The binder covers a long, mostly helical face of its target, an HNH domain-containing protein from Acidobacteriota, and reaches a neighbouring loop. This surface is rich in lysine and arginine, with tyrosines and aliphatic side chains between them.

Target sequence: MPYKDAETQKAYLRAYDREYYKKNRERLLEKQKEKNKRYLEKVGAWLNELKKGLSCSRCSESHPATLQFHHRDPNEKEFSVSMFRRGKYSKERILAEIAKCEVICANCHAKEHWGYLYE

Starting design, a 73-residue minibinder: DEDLYEELKRFLEEVARRFRERGRVPREIIEFLEDLLFNQKFQRAFADEEEREKIEEIIEMAESLLRAIRAAQ

The binder's first helix runs along the target from Leu13 to Lys35. Its second helix covers the target from Tyr21 to Trp46 and extends to Lys91, while its third meets target Lys35 and Tyr39. All structures and outcomes here are computational predictions, and none is measured. Each design is made from the baseline, meaning the best design so far, and is compared with it.

## Design 1: R22W

As a result of R22W, predicted affinity is neither gained nor lost. In the first helix, binder Arg22 lies against target Leu13 and Arg14 and forms a salt bridge with Asp17. Tryptophan keeps these neighbours, hydrogen bonds to Asp17 and reaches Lys10, while binder Tyr5 loses target Lys35. The broader packing may offset the losses. The starting design remains the baseline.

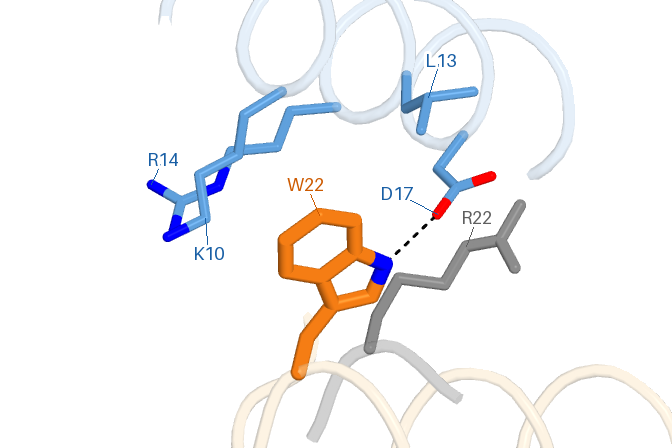
R22W beside target Lys10, Leu13, Arg14 and Asp17, with the old side chain gray, the new one orange and target residues blue. Throughout, dashed lines are the polar contacts of just the one model drawn; a bond that most other predictions lack is treated as absent in the text.

## Design 2: E51K

If the binder takes on E51K, its engagement with the target is predicted to be severely impaired. Glu51, in the third helix, pairs with target Lys35 and hydrogen bonds to Tyr39. The lysine variant cannot be placed reliably, plausibly because it brings positive charge to an already positive patch. Glu51 stays.

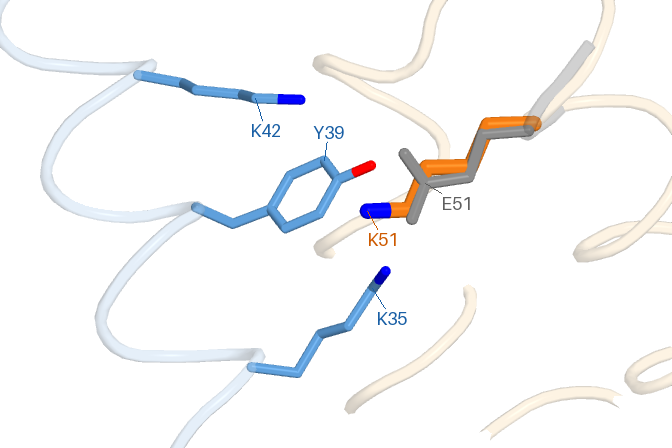
E51K laid onto the baseline pose, near target Lys35, Tyr39 and Lys42.

## Design 3: R18M

Following R18M, the modelled complex is far less stable. Arg18, in the first helix, forms a salt bridge with target Asp17 and rests against Tyr20 and Tyr21. Methionine is long and flexible but uncharged, and no dependable binding mode emerges. The missing charge pair is a likely cause, and the substitution is dropped.

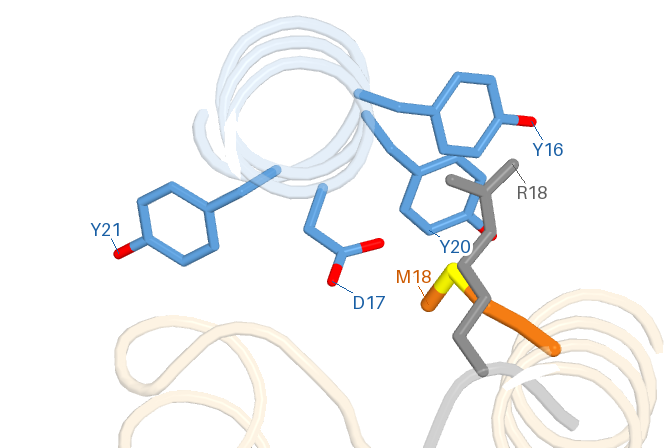
R18M among target Tyr16, Asp17, Tyr20 and Tyr21.

## Design 4: N39A+F42V

With N39A+F42V, computed affinity is essentially unchanged. In the second helix, Ala39 gives up the asparagine's contact with target Asn36. Phe42 touches target Tyr39, Leu40, Val43 and Gly87, whereas valine reaches Tyr39 and Lys88. Neither original side chain appears essential, but the pair brings no gain and is not kept.

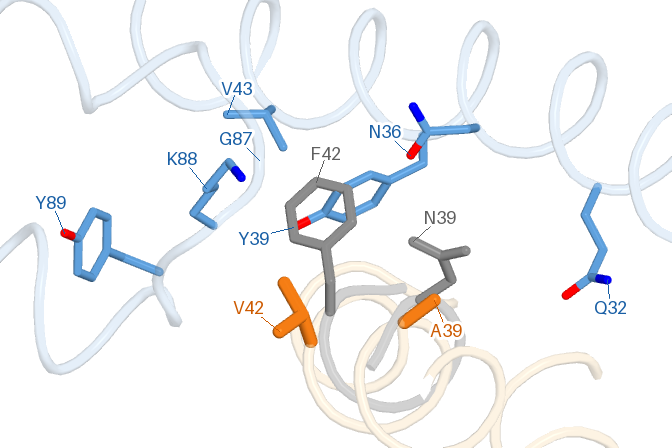
N39A+F42V near target Gln32, Asn36, Tyr39, Val43 and Lys88.

## Design 5: R18E+P26F

R18E+P26F is expected to weaken engagement greatly. Glu18 puts a negative charge where arginine pairs with target Asp17, and Phe26 replaces a loop proline that sits against target Tyr21. The model finds no convincing placement. Repulsion from Asp17 would fit, though the bulkier loop residue may also contribute. The baseline stands.

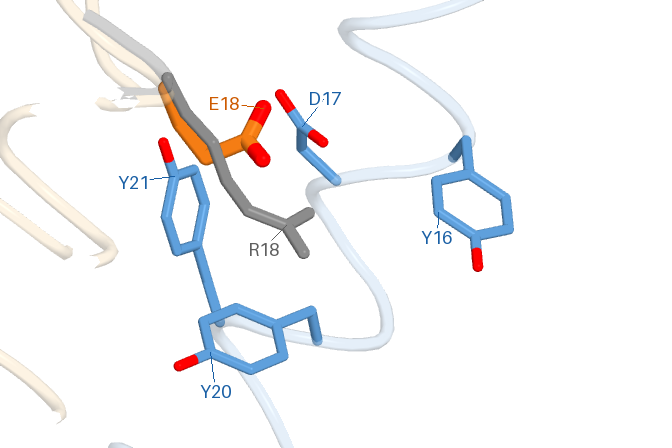
R18E laid onto the baseline pose, with target Tyr16, Asp17, Tyr20 and Tyr21.

## Design 6: P26V+F46E

After P26V+F46E, the predicted complex is much less stable. Binder Phe46, in the second helix, nestles among target Tyr39, Val43, Trp46 and Lys91, and the variant has no trustworthy pose. A carboxylate probably suits this largely nonpolar patch poorly, but its effect cannot be separated from losing the proline beside target Tyr21. Neither substitution is kept.

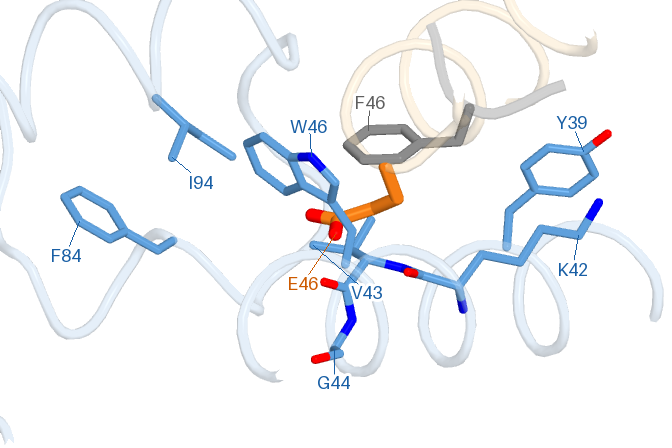
F46E laid onto the baseline pose, near target Tyr39, Lys42, Val43, Trp46 and Ile94.

## Design 7: R18I

As a result of R18I, much of the predicted affinity is lost. The short, branched isoleucine only grazes target Asp17 and Tyr20, without arginine's salt bridge or its packing against Tyr21. Binder Arg22 also loses its hold on target Arg14. Together with R18M, this suggests that hydrophobic bulk cannot replace arginine's reach and charge. Arg18 stays.

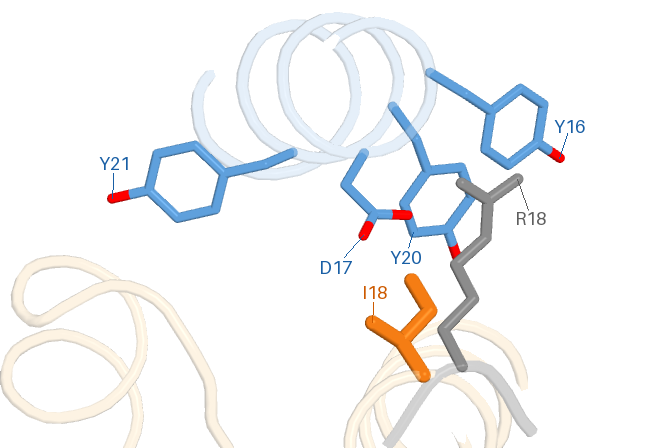
R18I beside target Tyr16, Asp17, Tyr20 and Tyr21.

## Design 8: P26S+E51L

If the binder takes on P26S+E51L, its modelled engagement falls sharply. Serine may loosen the loop beside target Tyr21, and leucine cannot reproduce the polar bonds of Glu51 to target Lys35 and Tyr39. The placement is too uncertain to show new contacts, and either substitution could be responsible. Both are discarded.

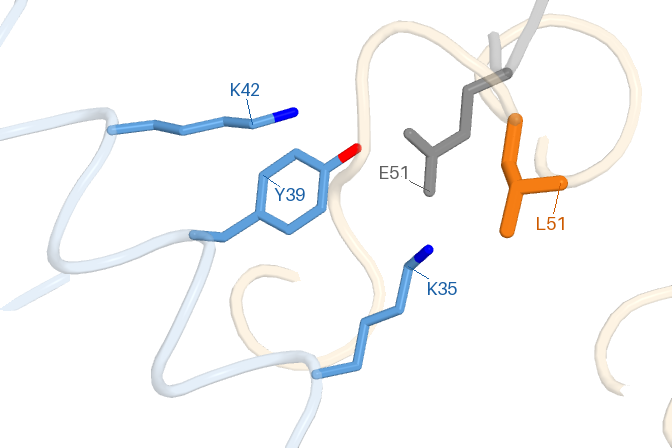
E51L laid onto the baseline pose, with target Lys35, Tyr39 and Lys42.

## Design 9: F42S

Following F42S, the complex is predicted to be about equally stable. The ring's packing against target Tyr39, Leu40, Val43 and Gly87 gives way to a backbone hydrogen bond with Tyr39, and binder Glu51 loses its hydrogen bond to that tyrosine. As with valine, position 42 seems to matter less than its many neighbours suggest. The baseline is unchanged.

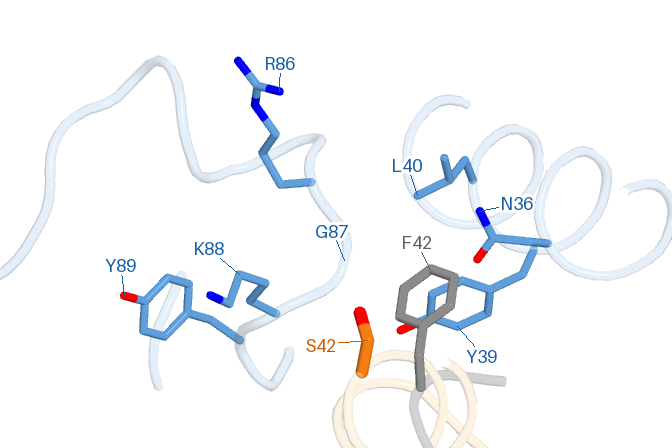
F42S near target Asn36, Tyr39, Leu40, Gly87 and Lys88.

## Design 10: Q40L+E51K

Q40L+E51K brings a large loss of computed affinity. In the baseline, second-helix Gln40 hydrogen bonds to target Gln32, and Glu51 holds target Lys35 and Tyr39. The variant sits differently, with Lys51 bonding to target His63 and Leu40 brushing Ala65. Since E51K alone is very damaging, charge reversal may be explanation enough. The pair is dropped.

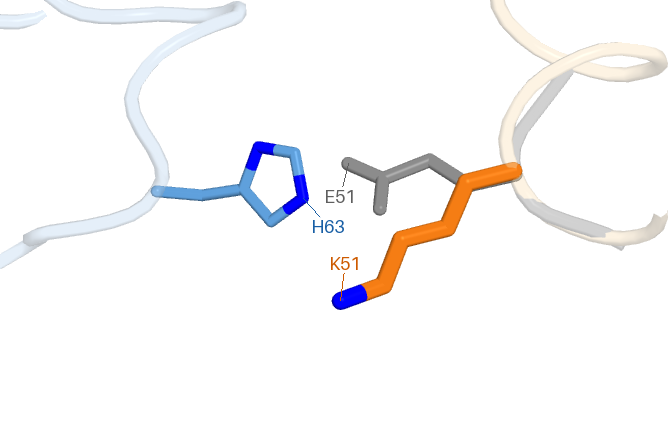
E51K beside target His63, with the baseline binder laid onto the new pose.

## Design 11: L4Y

With L4Y, engagement with the target is predicted to be enhanced. Early in the first helix, tyrosine lies against target Lys31 and Lys35, just as leucine does. An aromatic ring may suit the long, positively charged lysines better. Farther away, binder Asp35 gains a hydrogen bond to target Gln32, Asn39 gains one to Lys88, and Phe42 shifts from Gly87 to Lys88, so the benefit could be partly indirect. This design becomes the baseline.

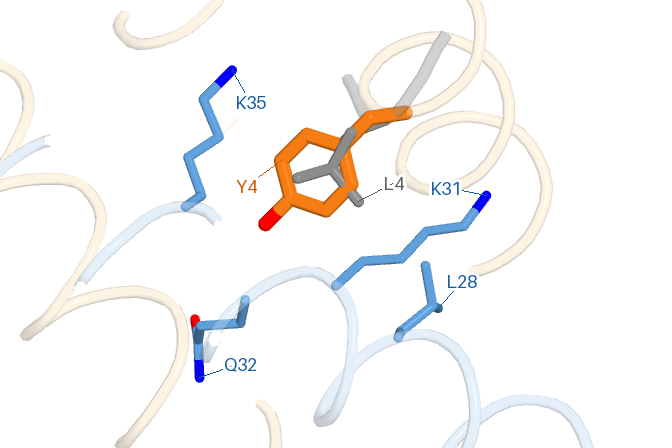
L4Y among target Leu28, Lys31, Gln32 and Lys35.

## Design 12: Q43I

Following Q43I, the modelled complex is less stable. Gln43, in the second helix, lies against target Lys35 and Tyr39 and hydrogen bonds to Asn36. Isoleucine preserves the packing but cannot make that bond, which probably explains the decline. Target Gln32 also exchanges binder Asp35 for Tyr4 and Gln40 as hydrogen bond partners. Gln43 stays.

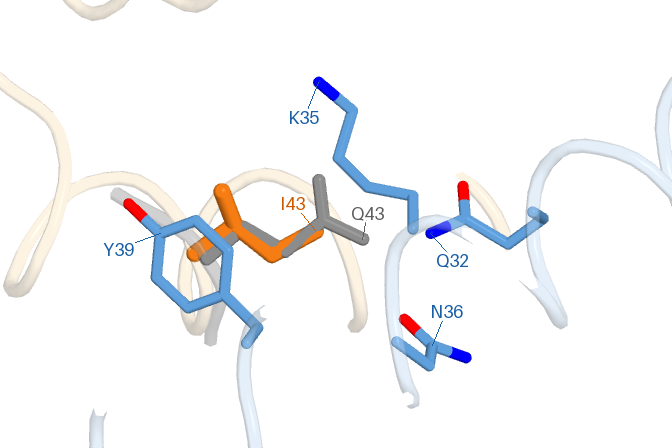
Q43I beside target Gln32, Lys35, Asn36 and Tyr39.

## Design 13: N39D

As a result of N39D, predicted affinity holds roughly level. Binder Asn39 hydrogen bonds to target Asn36 and Lys88. Aspartate keeps the Asn36 bond, forms a salt bridge with Lys88 and bonds to Gln32, which loses its link to binder Asp35. The polar contacts seem to be redistributed without net benefit, and the baseline keeps Asn39.

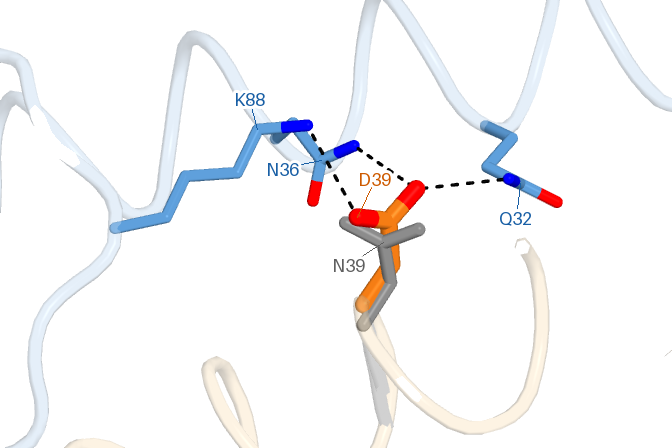
N39D with target Gln32, Asn36 and Lys88.

## Design 14: R24Y+F46W

If the binder takes on R24Y+F46W, its engagement is expected to improve. In the loop after the first helix, Arg24 has no lasting contact in the baseline, whereas Tyr24 rests against target Arg14 and removes a positive charge from its vicinity.

Binder Trp46 retains phenylalanine's contacts with target Tyr39, Val43, Trp46 and Lys91. It adds packing against Ser90, a backbone hydrogen bond with Lys42 and a hydrogen bond to the backbone of Tyr89. The larger ring, with its NH donor, plausibly suits a nonpolar patch bordered by a loop. Either substitution could supply the gain, and both join L4Y in the baseline.

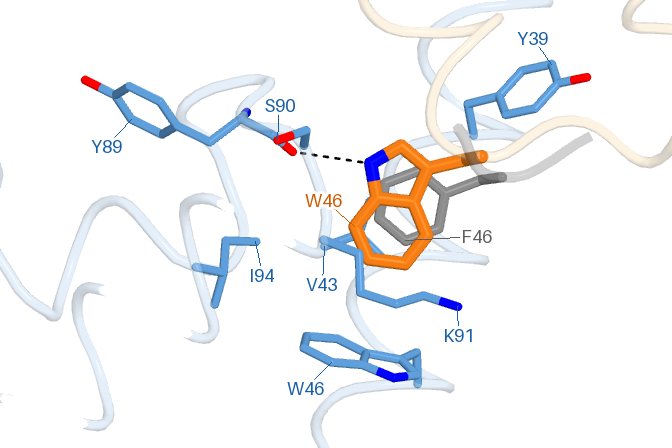
F46W among target Tyr39, Val43, Trp46, Tyr89, Ser90 and Lys91.

## Design 15: L36Q+A45K

After L36Q+A45K, the computed complex is less stable. In the second helix, Gln36 hydrogen bonds to target Gln32, which leucine hardly reaches. Lys45 keeps alanine's contact with target Ser90 and bonds to the Lys88 backbone. However, binder Glu7, Leu8 and Phe38 lose their packing against target Lys31, Leu28 and Lys88, respectively. Those losses, or added positive charge beside the target's lysines, may outweigh the new bonds. Neither substitution is kept.

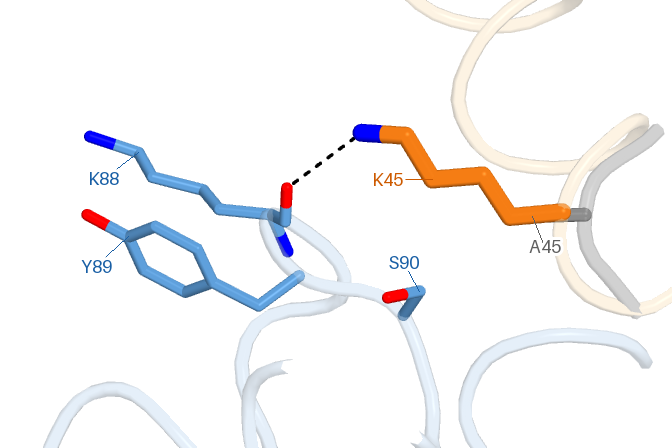
A45K beside target Lys88, Tyr89 and Ser90.

## Design 16: E14M+W46E

With E14M+W46E, predicted affinity drops steeply. In the first helix, Met14 keeps glutamate's contact with target Tyr20 and adds Tyr21, although binder Phe11 loses Tyr20. Glu46 still touches target Tyr39 and Val43 and forms a salt bridge with Lys91, but gives up target Trp46, Ser90 and the hydrogen bonds to Lys42 and Tyr89. Loss of the ring is the likelier cause and echoes P26V+F46E, though neither design isolates it. The baseline stands.

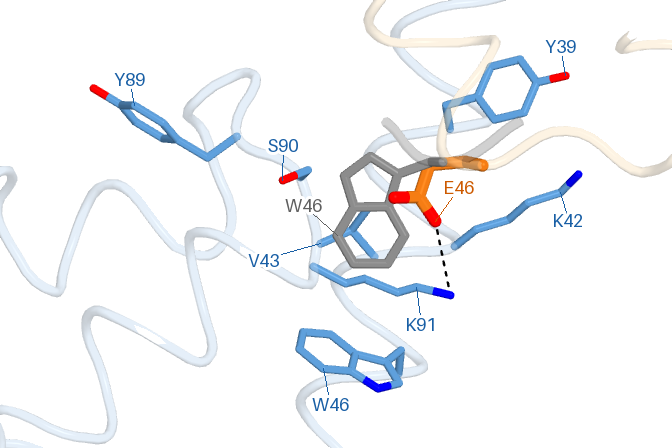
W46E near target Tyr39, Lys42, Val43, Trp46, Tyr89, Ser90 and Lys91.

## Design 17: E2N+E51D

E2N+E51D is predicted to preserve engagement. Near the binder's N terminus, Asn2 loses only a glancing contact with target Lys31. The shorter Asp51 keeps the hydrogen bond to target Tyr39 but not the salt bridge with Lys35, while binder Asp3 gains one with Lys31. Negative charge at position 51 may matter more than a particular pairing, although new contacts elsewhere could be compensating. The pair is not carried forward.

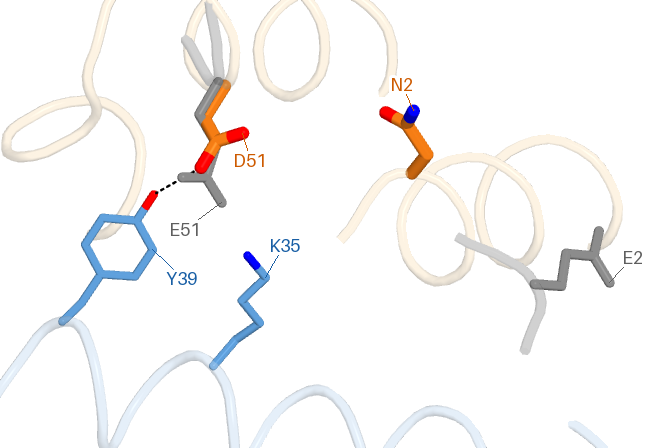
E2N+E51D, with target Lys35 and Tyr39.

## Design 18: E28R+F32L

Following E28R+F32L, the modelled complex is about as stable as before. In the second helix, Glu28 scarcely meets target Arg25, whereas Arg28 lies against it despite their like charges. Leu32 retains phenylalanine's contacts with target Arg25 and Leu29 but loses Leu28, and binder Phe11 loses target Tyr21. The contacts do not clearly explain why this is tolerated. The baseline is unchanged.

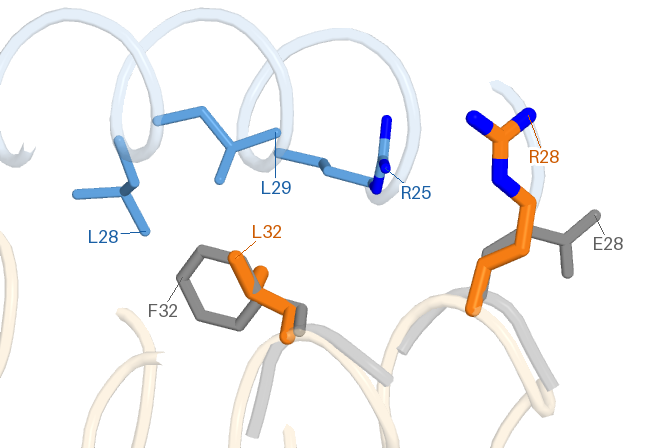
E28R+F32L beside target Arg25, Leu28 and Leu29.

## The final design

The best design overall is Design 14, carrying L4Y+R24Y+F46W. It is predicted to bind far better than the starting design, and its interface is modelled with confidence.

Final sequence: DEDYYEELKRFLEEVARRFRERGYVPREIIEFLEDLLFNQKFQRAWADEEEREKIEEIIEMAESLLRAIRAAQ

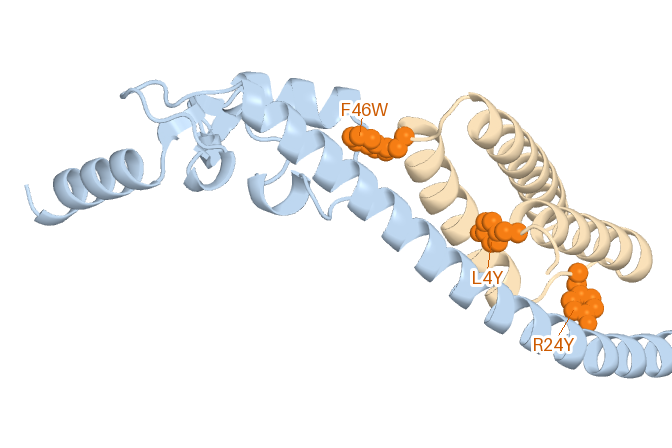
The whole final complex, with the target pale blue, the binder pale orange and the side chains that differ from the start as orange spheres.

## What this target wants from a binder

The predictions favor arginine at binder position 18, where it pairs with target Asp17 and lies against Tyr20 and Tyr21, and an acidic residue at 51, facing target Lys35 and Tyr39. They also favor glutamine at 43, probably for its hydrogen bond to target Asn36.

Aromatic side chains appear to suit the target's basic and nonpolar patches. Tyrosine at binder position 4 improves predicted binding on its own, beside target Lys31 and Lys35. Tyrosine at 24, against target Arg14, and tryptophan at 46, among target Tyr39, Val43, Trp46 and Lys91, are favored as a pair. Binder Phe11 also packs broadly, but its importance is untested. Positions 22, 39 and 42 tolerate the substitutions tried, as do 2, 28 and 32 within pairs.

The predictions argue against hydrophobic replacements for binder Arg18 or Gln43, and against lysine at 51. Glutamate at 18 or 46, leucine at 51 and replacements for Pro26 occur only in pairs with much weaker predicted binding, so each calls for caution without being individually to blame. L36Q+A45K is also disfavored, a sign that new hydrogen bonds need not help when packing is lost elsewhere.